The target is a TerB family tellurite resistance protein from Oceanospirillales.

Target sequence: MLQKLFQWFEQEAEEPEKDTRVELAAAVLMVEVIMADHEVSADEEQVLKERISESLKLPDDEVEAMMAEARKEQEQTLDLYQYTTVINEQFSPTEKYLLLVDLWLLAYANGNVHRYEDALVRKVSDLLYMSHSDFIQAKHEARDQSAAD

Starting binder sequence: SRLELLRREMERNYREFMRMLREMIEKFGKTEENRRGFRKIEELMKRLKEENSFRRFRRAYQFFRDAHRELMQ

Every structure described here, and every judgment that a change strengthens, weakens or maintains binding, comes from computation rather than measurement.

## Variant 1: L44I

L44, on the binder's second helix, lies against target F9, E12 and A13. With isoleucine there, computed binding is essentially unchanged, and the starting sequence remains the working design. I44 still reaches F9 and A13 but not E12, while binder L6 and E9 pick up contacts with target T94. The site seems to tolerate a differently branched hydrophobic side chain of the same size.

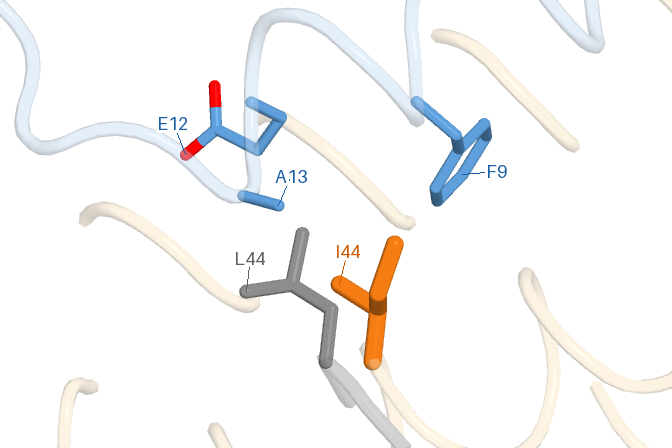
L44I, with the old side chain in gray, the new one in orange, and target F9, E12 and A13 in blue. Here and below, any dashes link polar atoms that lie close in one sampled model; the text follows the consensus of the predictions, so the two can differ.

## Variant 2: N34W/A60L/F64Y

Binder N34, on helix 2, touches target F6. On helix 3, A60 sits against target W8 and F9, and F64 against target L5 and F9. The variant is predicted to bind worse and is set aside. It cannot be placed reliably on the target, so its contacts are unknown. All three side chains grow, which makes crowding plausible, but no single substitution can be blamed.

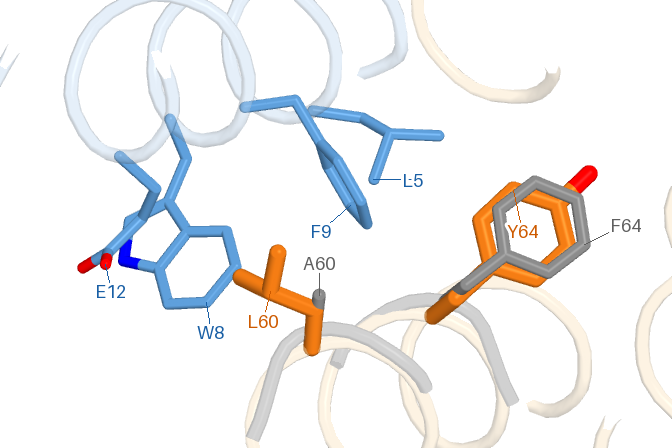
A60L and F64Y beside target L5, W8, F9 and E12.

## Variant 3: R56E

R56, on binder helix 3, forms a salt bridge with target E12 and hydrogen-bonds to its backbone. Reversing the charge is predicted to stabilize the complex, and R56E enters the working design.

E56 has no persistent partner on the target. Binder L6 gains packing against target T94, and binder E9 a hydrogen bond to it, but both also appear with L44I, to no benefit. The contacts therefore do not explain the improvement.

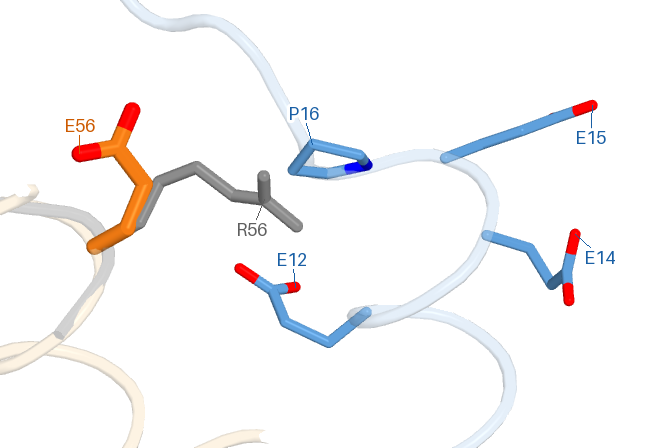
R56E with target E12, E14, E15 and P16.

## Variant 4: F63Y

The ring of binder F63, on helix 3, rests against target L5 and W8. Adding a hydroxyl leaves predicted binding about where it was, so the working design keeps phenylalanine. Y63 touches the same two residues, suggesting that the ring does the work and the hydroxyl adds little.

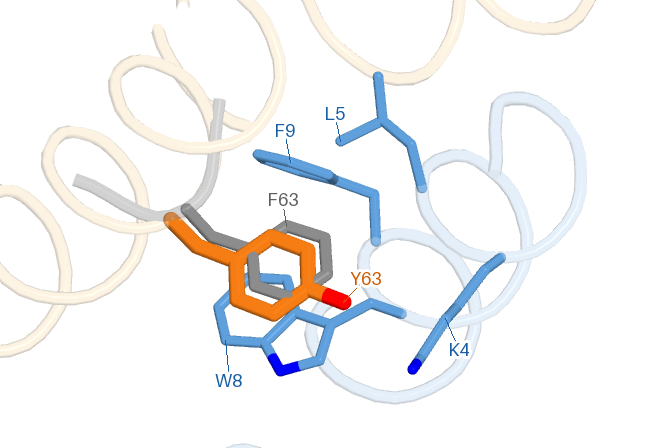
F63Y alongside target K4, L5, W8 and F9.

## Variant 5: N52E

N52 lies in a binder loop, where it makes a backbone hydrogen bond to target K57. Computed binding goes down with glutamate, and the substitution is dropped. E52 only grazes K57, although binder R59 gains a salt bridge with target E17. Asparagine readily adopts turn conformations that are less comfortable for glutamate, so a change in loop shape may be what costs the hydrogen bond.

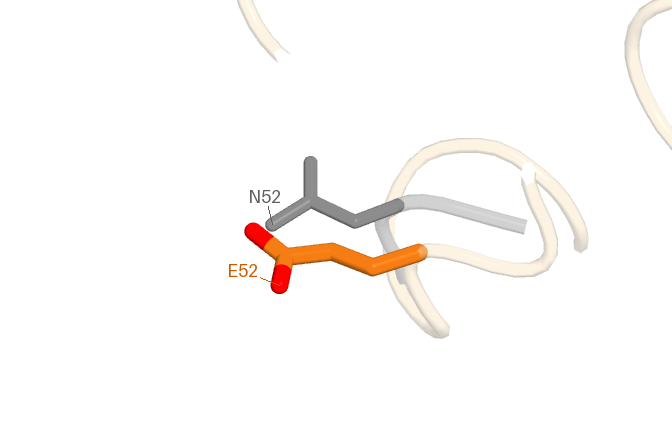
N52E, with no target residue near enough to be drawn.

## Variant 6: L3E/F63Y/D66N

Neither L3, on binder helix 1, nor D66, on helix 3, is in steady contact with the target, while F63 lies against target L5 and W8. Together the substitutions are predicted to improve binding, and all three are carried forward.

E3 and N66 likewise make no lasting contact, and Y63 keeps the ring's partners. Elsewhere, binder R2 gains a hydrogen bond to the backbone of target L98. Since F63Y alone is neutral, the benefit probably involves one or both of the other substitutions, perhaps acting indirectly through the binder's own helices.

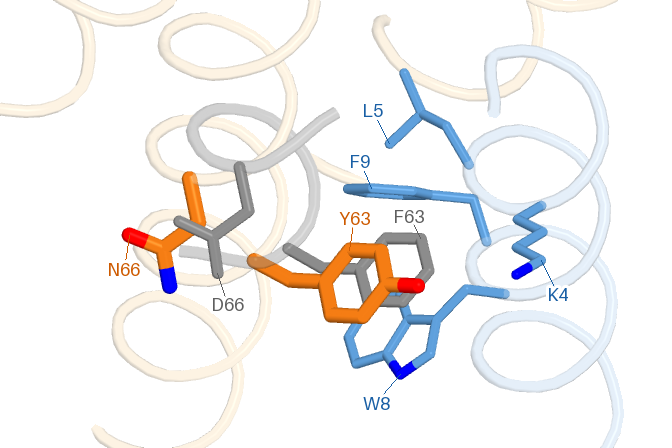
F63Y and D66N, shown with target K4, L5, W8 and F9.

## Variant 7: R2Y/F38Y/Y63K

Binder R2, at the start of helix 1, forms a salt bridge with target D102, hydrogen-bonds to target S55 and the L98 backbone, and leans on L98, all near the like charge of target R51. Binder F38 covers target L2 and F6, and Y63 covers target L5 and W8. This combination is predicted to destabilize the complex severely and is not kept.

Y2 retains only L98, Y38 only F6, and K63 only W8. Binder E9 also loses part of its hold on target T94. Polar and hydrophobic contacts thin out across all three helices, so the cost may well be shared.

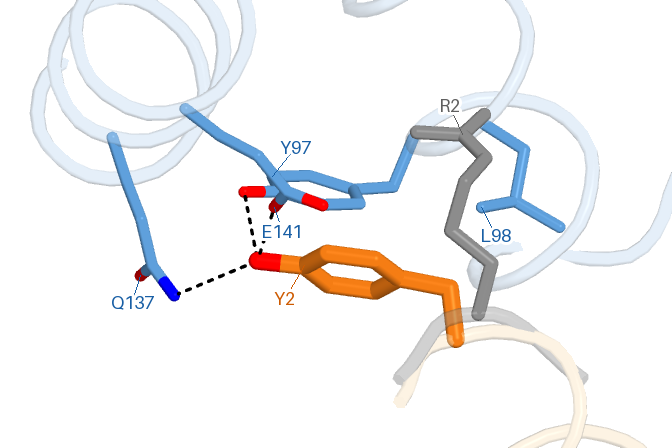
R2Y with target Y97, L98, Q137 and E141, the old binder superimposed on the new pose.

## Variant 8: K40H

K40, on binder helix 2, pairs with target E10 in a salt bridge. Histidine makes no appreciable difference to computed binding, and the working design stays as it is. H40 loses the bridge and finds nothing to replace it. That ion pair is probably worth little, as is common when water competes for both charges.

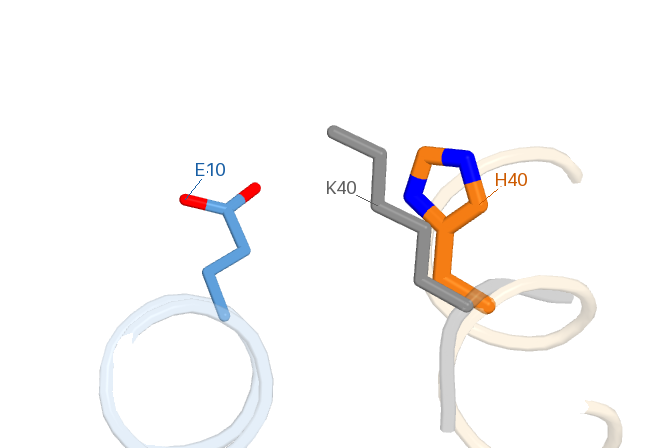
K40H and target E10.

## Variant 9: L6A/A67V/E70L

Binder L6, on helix 1, nestles among target T94, E95 and L98. On helix 3, A67 touches target L5 and E70 just brushes target M1. The variant is predicted to bind far worse and is discarded.

A6 no longer engages the target, and binder E9 loses its hydrogen bond to the T94 backbone. V67 reaches target M1 as well as L5, while L70 remains marginal. Removing the leucine at position 6 looks the likeliest cause, though this variant does not isolate it.

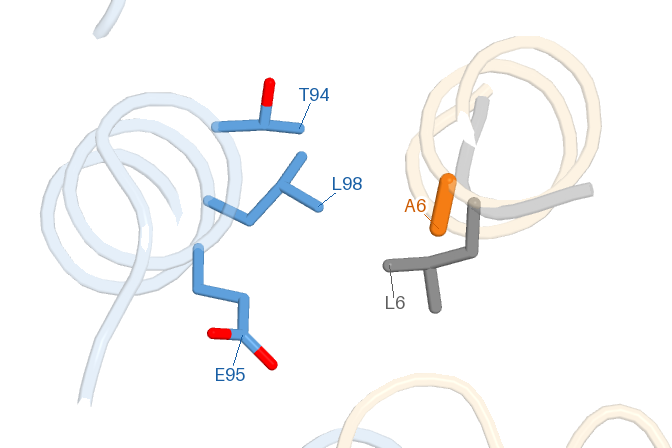
L6A with target T94, E95 and L98.

## Variant 10: L6V

Here binder L6, with its contacts to target T94, E95 and L98, changes alone. Computed binding falls sharply, so leucine stays. V6 touches only E95, and binder R2 loses its hydrogen bond to the L98 backbone. Valine is hydrophobic but shorter, and less at home in a helix. Taken with the alanine variant, this suggests that the site needs leucine's reach.

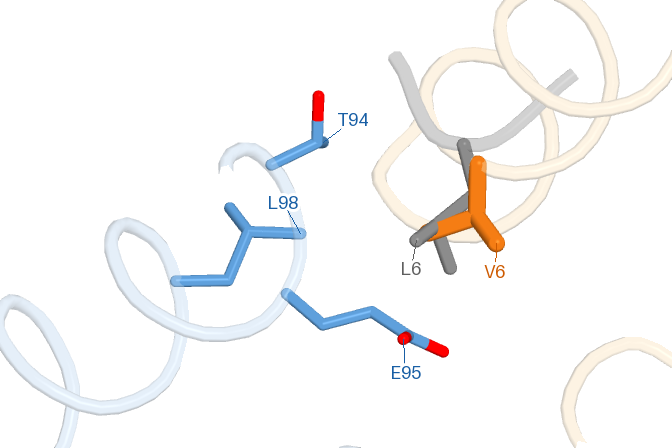
L6V with target T94, E95 and L98.

## Variant 11: R2Q/E9M/G37I

Binder R2 engages target S55, L98 and D102. Binder E9, on the same helix, hydrogen-bonds to target S92 and to both the side chain and backbone of T94. G37, on binder helix 2, scarcely meets target F6. Predicted binding is much worse, and the working design is unchanged.

No dependable pose emerges from which to read new contacts. Glutamine cannot form arginine's salt bridge, methionine cannot reproduce the carboxylate's hydrogen bonds, and isoleucine adds bulk where there was none. Any of these could contribute.

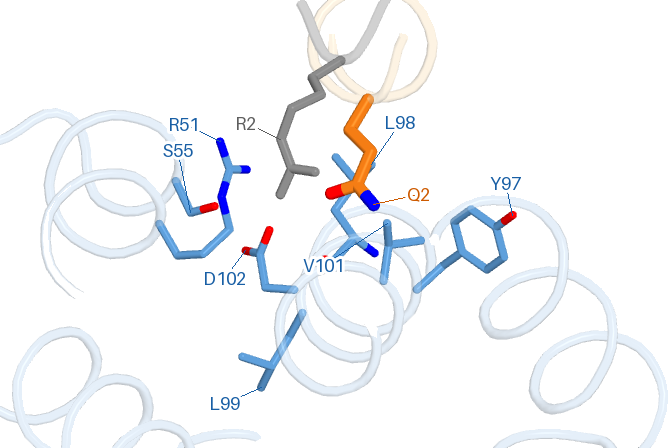
R2Q, with the variant overlaid on the earlier design's pose, among target residues including R51, S55, L98 and D102.

## Variant 12: G37R

Binder G37, in only glancing contact with target F6, becomes arginine. The substitution is predicted to destabilize the complex greatly and is left behind.

R37 makes attractive contacts: a hydrogen bond to target Q3, packing against F6 and a salt bridge with target E10. On helix 1, however, binder R2 and E9 lose their hydrogen bonds to the target backbone, and L6 loses target T94. A large side chain here may shift the binder enough to loosen that other patch.

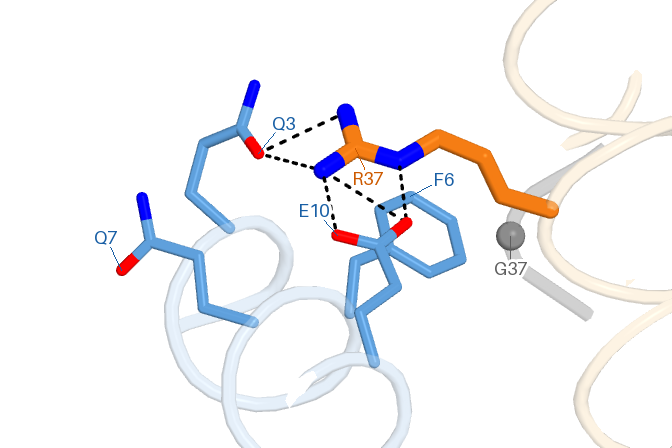
G37R beside target Q3, F6, Q7 and E10.

## Variant 13: R58Y

In the working design, R58 on helix 3 simply rests against target S92. Computed binding goes up with tyrosine, and R58Y is adopted.

Y58 spreads across target F91, S92 and P93. Binder R55 gains packing against F91 and a salt bridge with target E95, although binder R2 gives up its hydrogen bond to the backbone of target L98. A flat ring probably suits this target loop and the adjoining proline better than a flexible charged chain does.

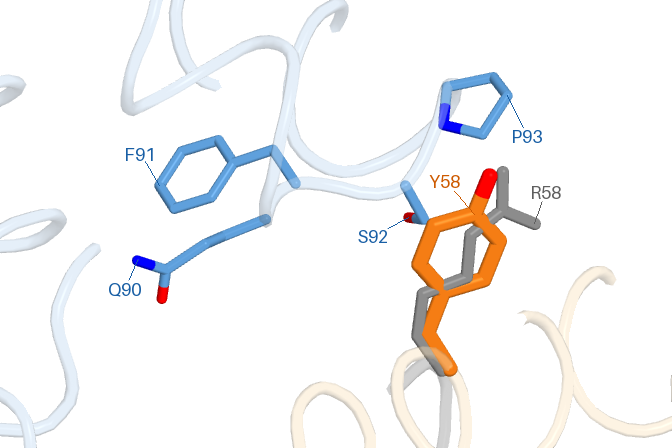
R58Y with target Q90, F91, S92 and P93.

## Variant 14: E9D

Binder E9 lies against target T94 and hydrogen-bonds to it, to its backbone and to target S92. Aspartate keeps the charge but is one methylene shorter. The variant is predicted to bind far worse, and glutamate is retained.

D9 hardly reaches T94, and the hydrogen bonds are gone. T94 sits in the first turn of a target helix, where free backbone amides welcome a carboxylate. Evidently charge alone is insufficient, and the side chain must be long enough to deliver it.

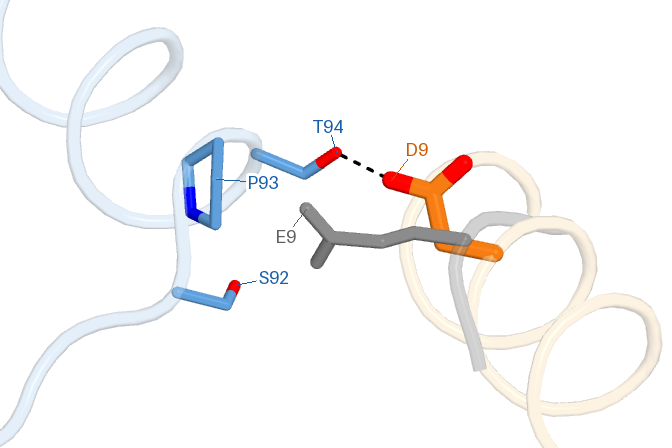
E9D with target S92, P93 and T94.

## Variant 15: E33D/F38M/Y58K

On binder helix 2, E33 skims target Q3 and F38 lies against target L2 and F6. Binder Y58 covers target F91, S92 and P93. Computed binding drops steeply, and none of the substitutions is kept.

D33 only brushes F6, and M38 holds F6 but loses L2. K58 touches S92 and hydrogen-bonds to the backbone of target Q90, leaving F91 and P93. The loss of either aromatic ring, or both, is a plausible cause.

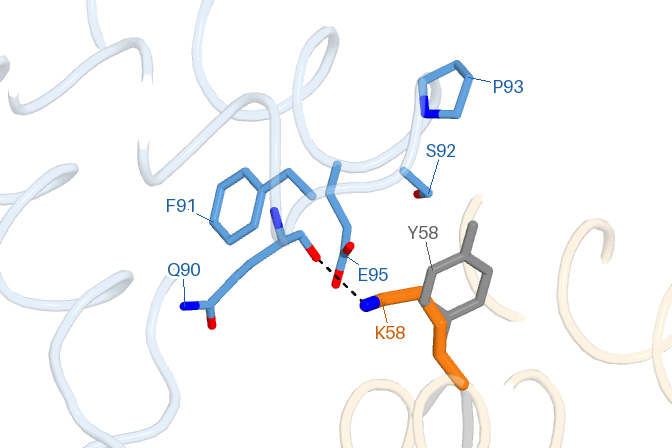
Y58K among target Q90, F91, S92, P93 and E95.

## Variant 16: L5F/L44S/Y58G

The binder's own L5, on helix 1, lightly touches target T94 and L98. Binder L44 lies against target F9, E12 and A13, and Y58 against target F91, S92 and P93. A large destabilization of the complex is predicted, so the working design stands.

F5 now sits against target Y97 and L98, but S44 barely reaches F9 and A13, and G58 makes no steady contact. Lost packing at those two sites probably outweighs any gain, and serine and glycine may also weaken their helices.

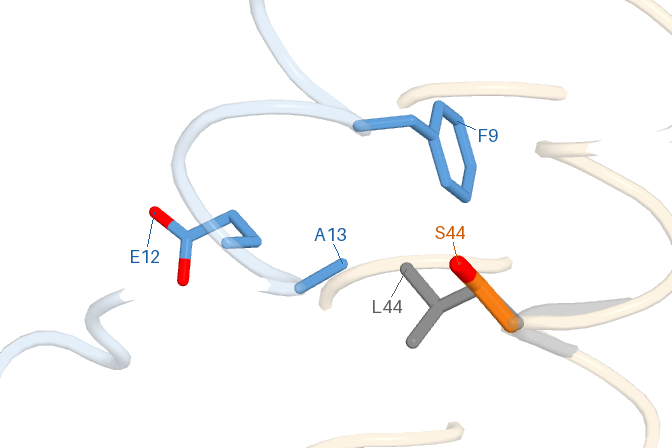
L44S with target F9, E12 and A13.

## The resulting design

The best design overall carries L3E/R56E/R58Y/F63Y/D66N. It is predicted to bind far better than the starting sequence, and its interface is modelled with confidence.

Final binder sequence: SREELLRREMERNYREFMRMLREMIEKFGKTEENRRGFRKIEELMKRLKEENSFREFYRAYQYFRNAHRELMQ

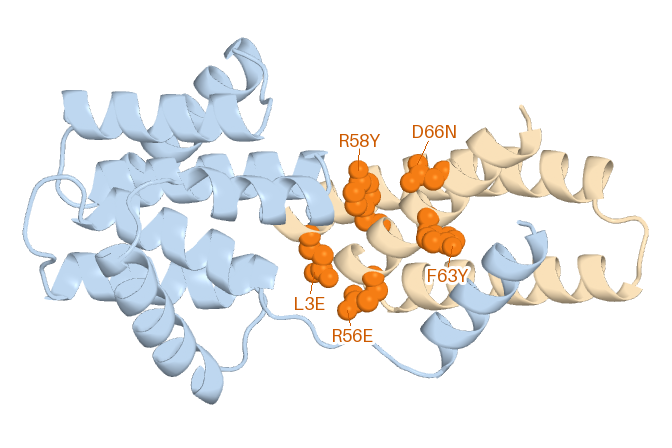
The whole final complex, with the target in pale blue, the binder in pale orange, and side chains that differ from the start as orange spheres.

## What this target wants from a binder

The predictions favor a binder that holds two patches at once. The first is the hydrophobic face of the target's N-terminal helix, formed by L2, L5, F6, W8 and F9. The binder covers it mainly with F28, F38, I41, L44, M45, A60, Y63, F64, A67 and L71. Leucine or isoleucine serves at 44, and phenylalanine or tyrosine at 63.

The second patch runs from target F91 to D102, and here single substitutions give clear preferences: leucine over valine at binder position 6, glutamate over aspartate at 9, and tyrosine over arginine at 58. Binder R2 and R55 supply positive charges for target D102 and E95, although their individual contributions are not isolated.

The predictions argue against shortening binder L6 or E9, putting arginine at G37, or replacing loop residue N52 with glutamate. Removing the rings at 38, 58 and 63, or enlarging 34, 60 and 64, also looks unfavorable, but that evidence comes only from combined substitutions. Salt bridges to the target's N-terminal helix appear dispensable at binder positions 40 and 56. In these models, an extra ion pair matters less than side chains of the right length and shape to keep both patches seated.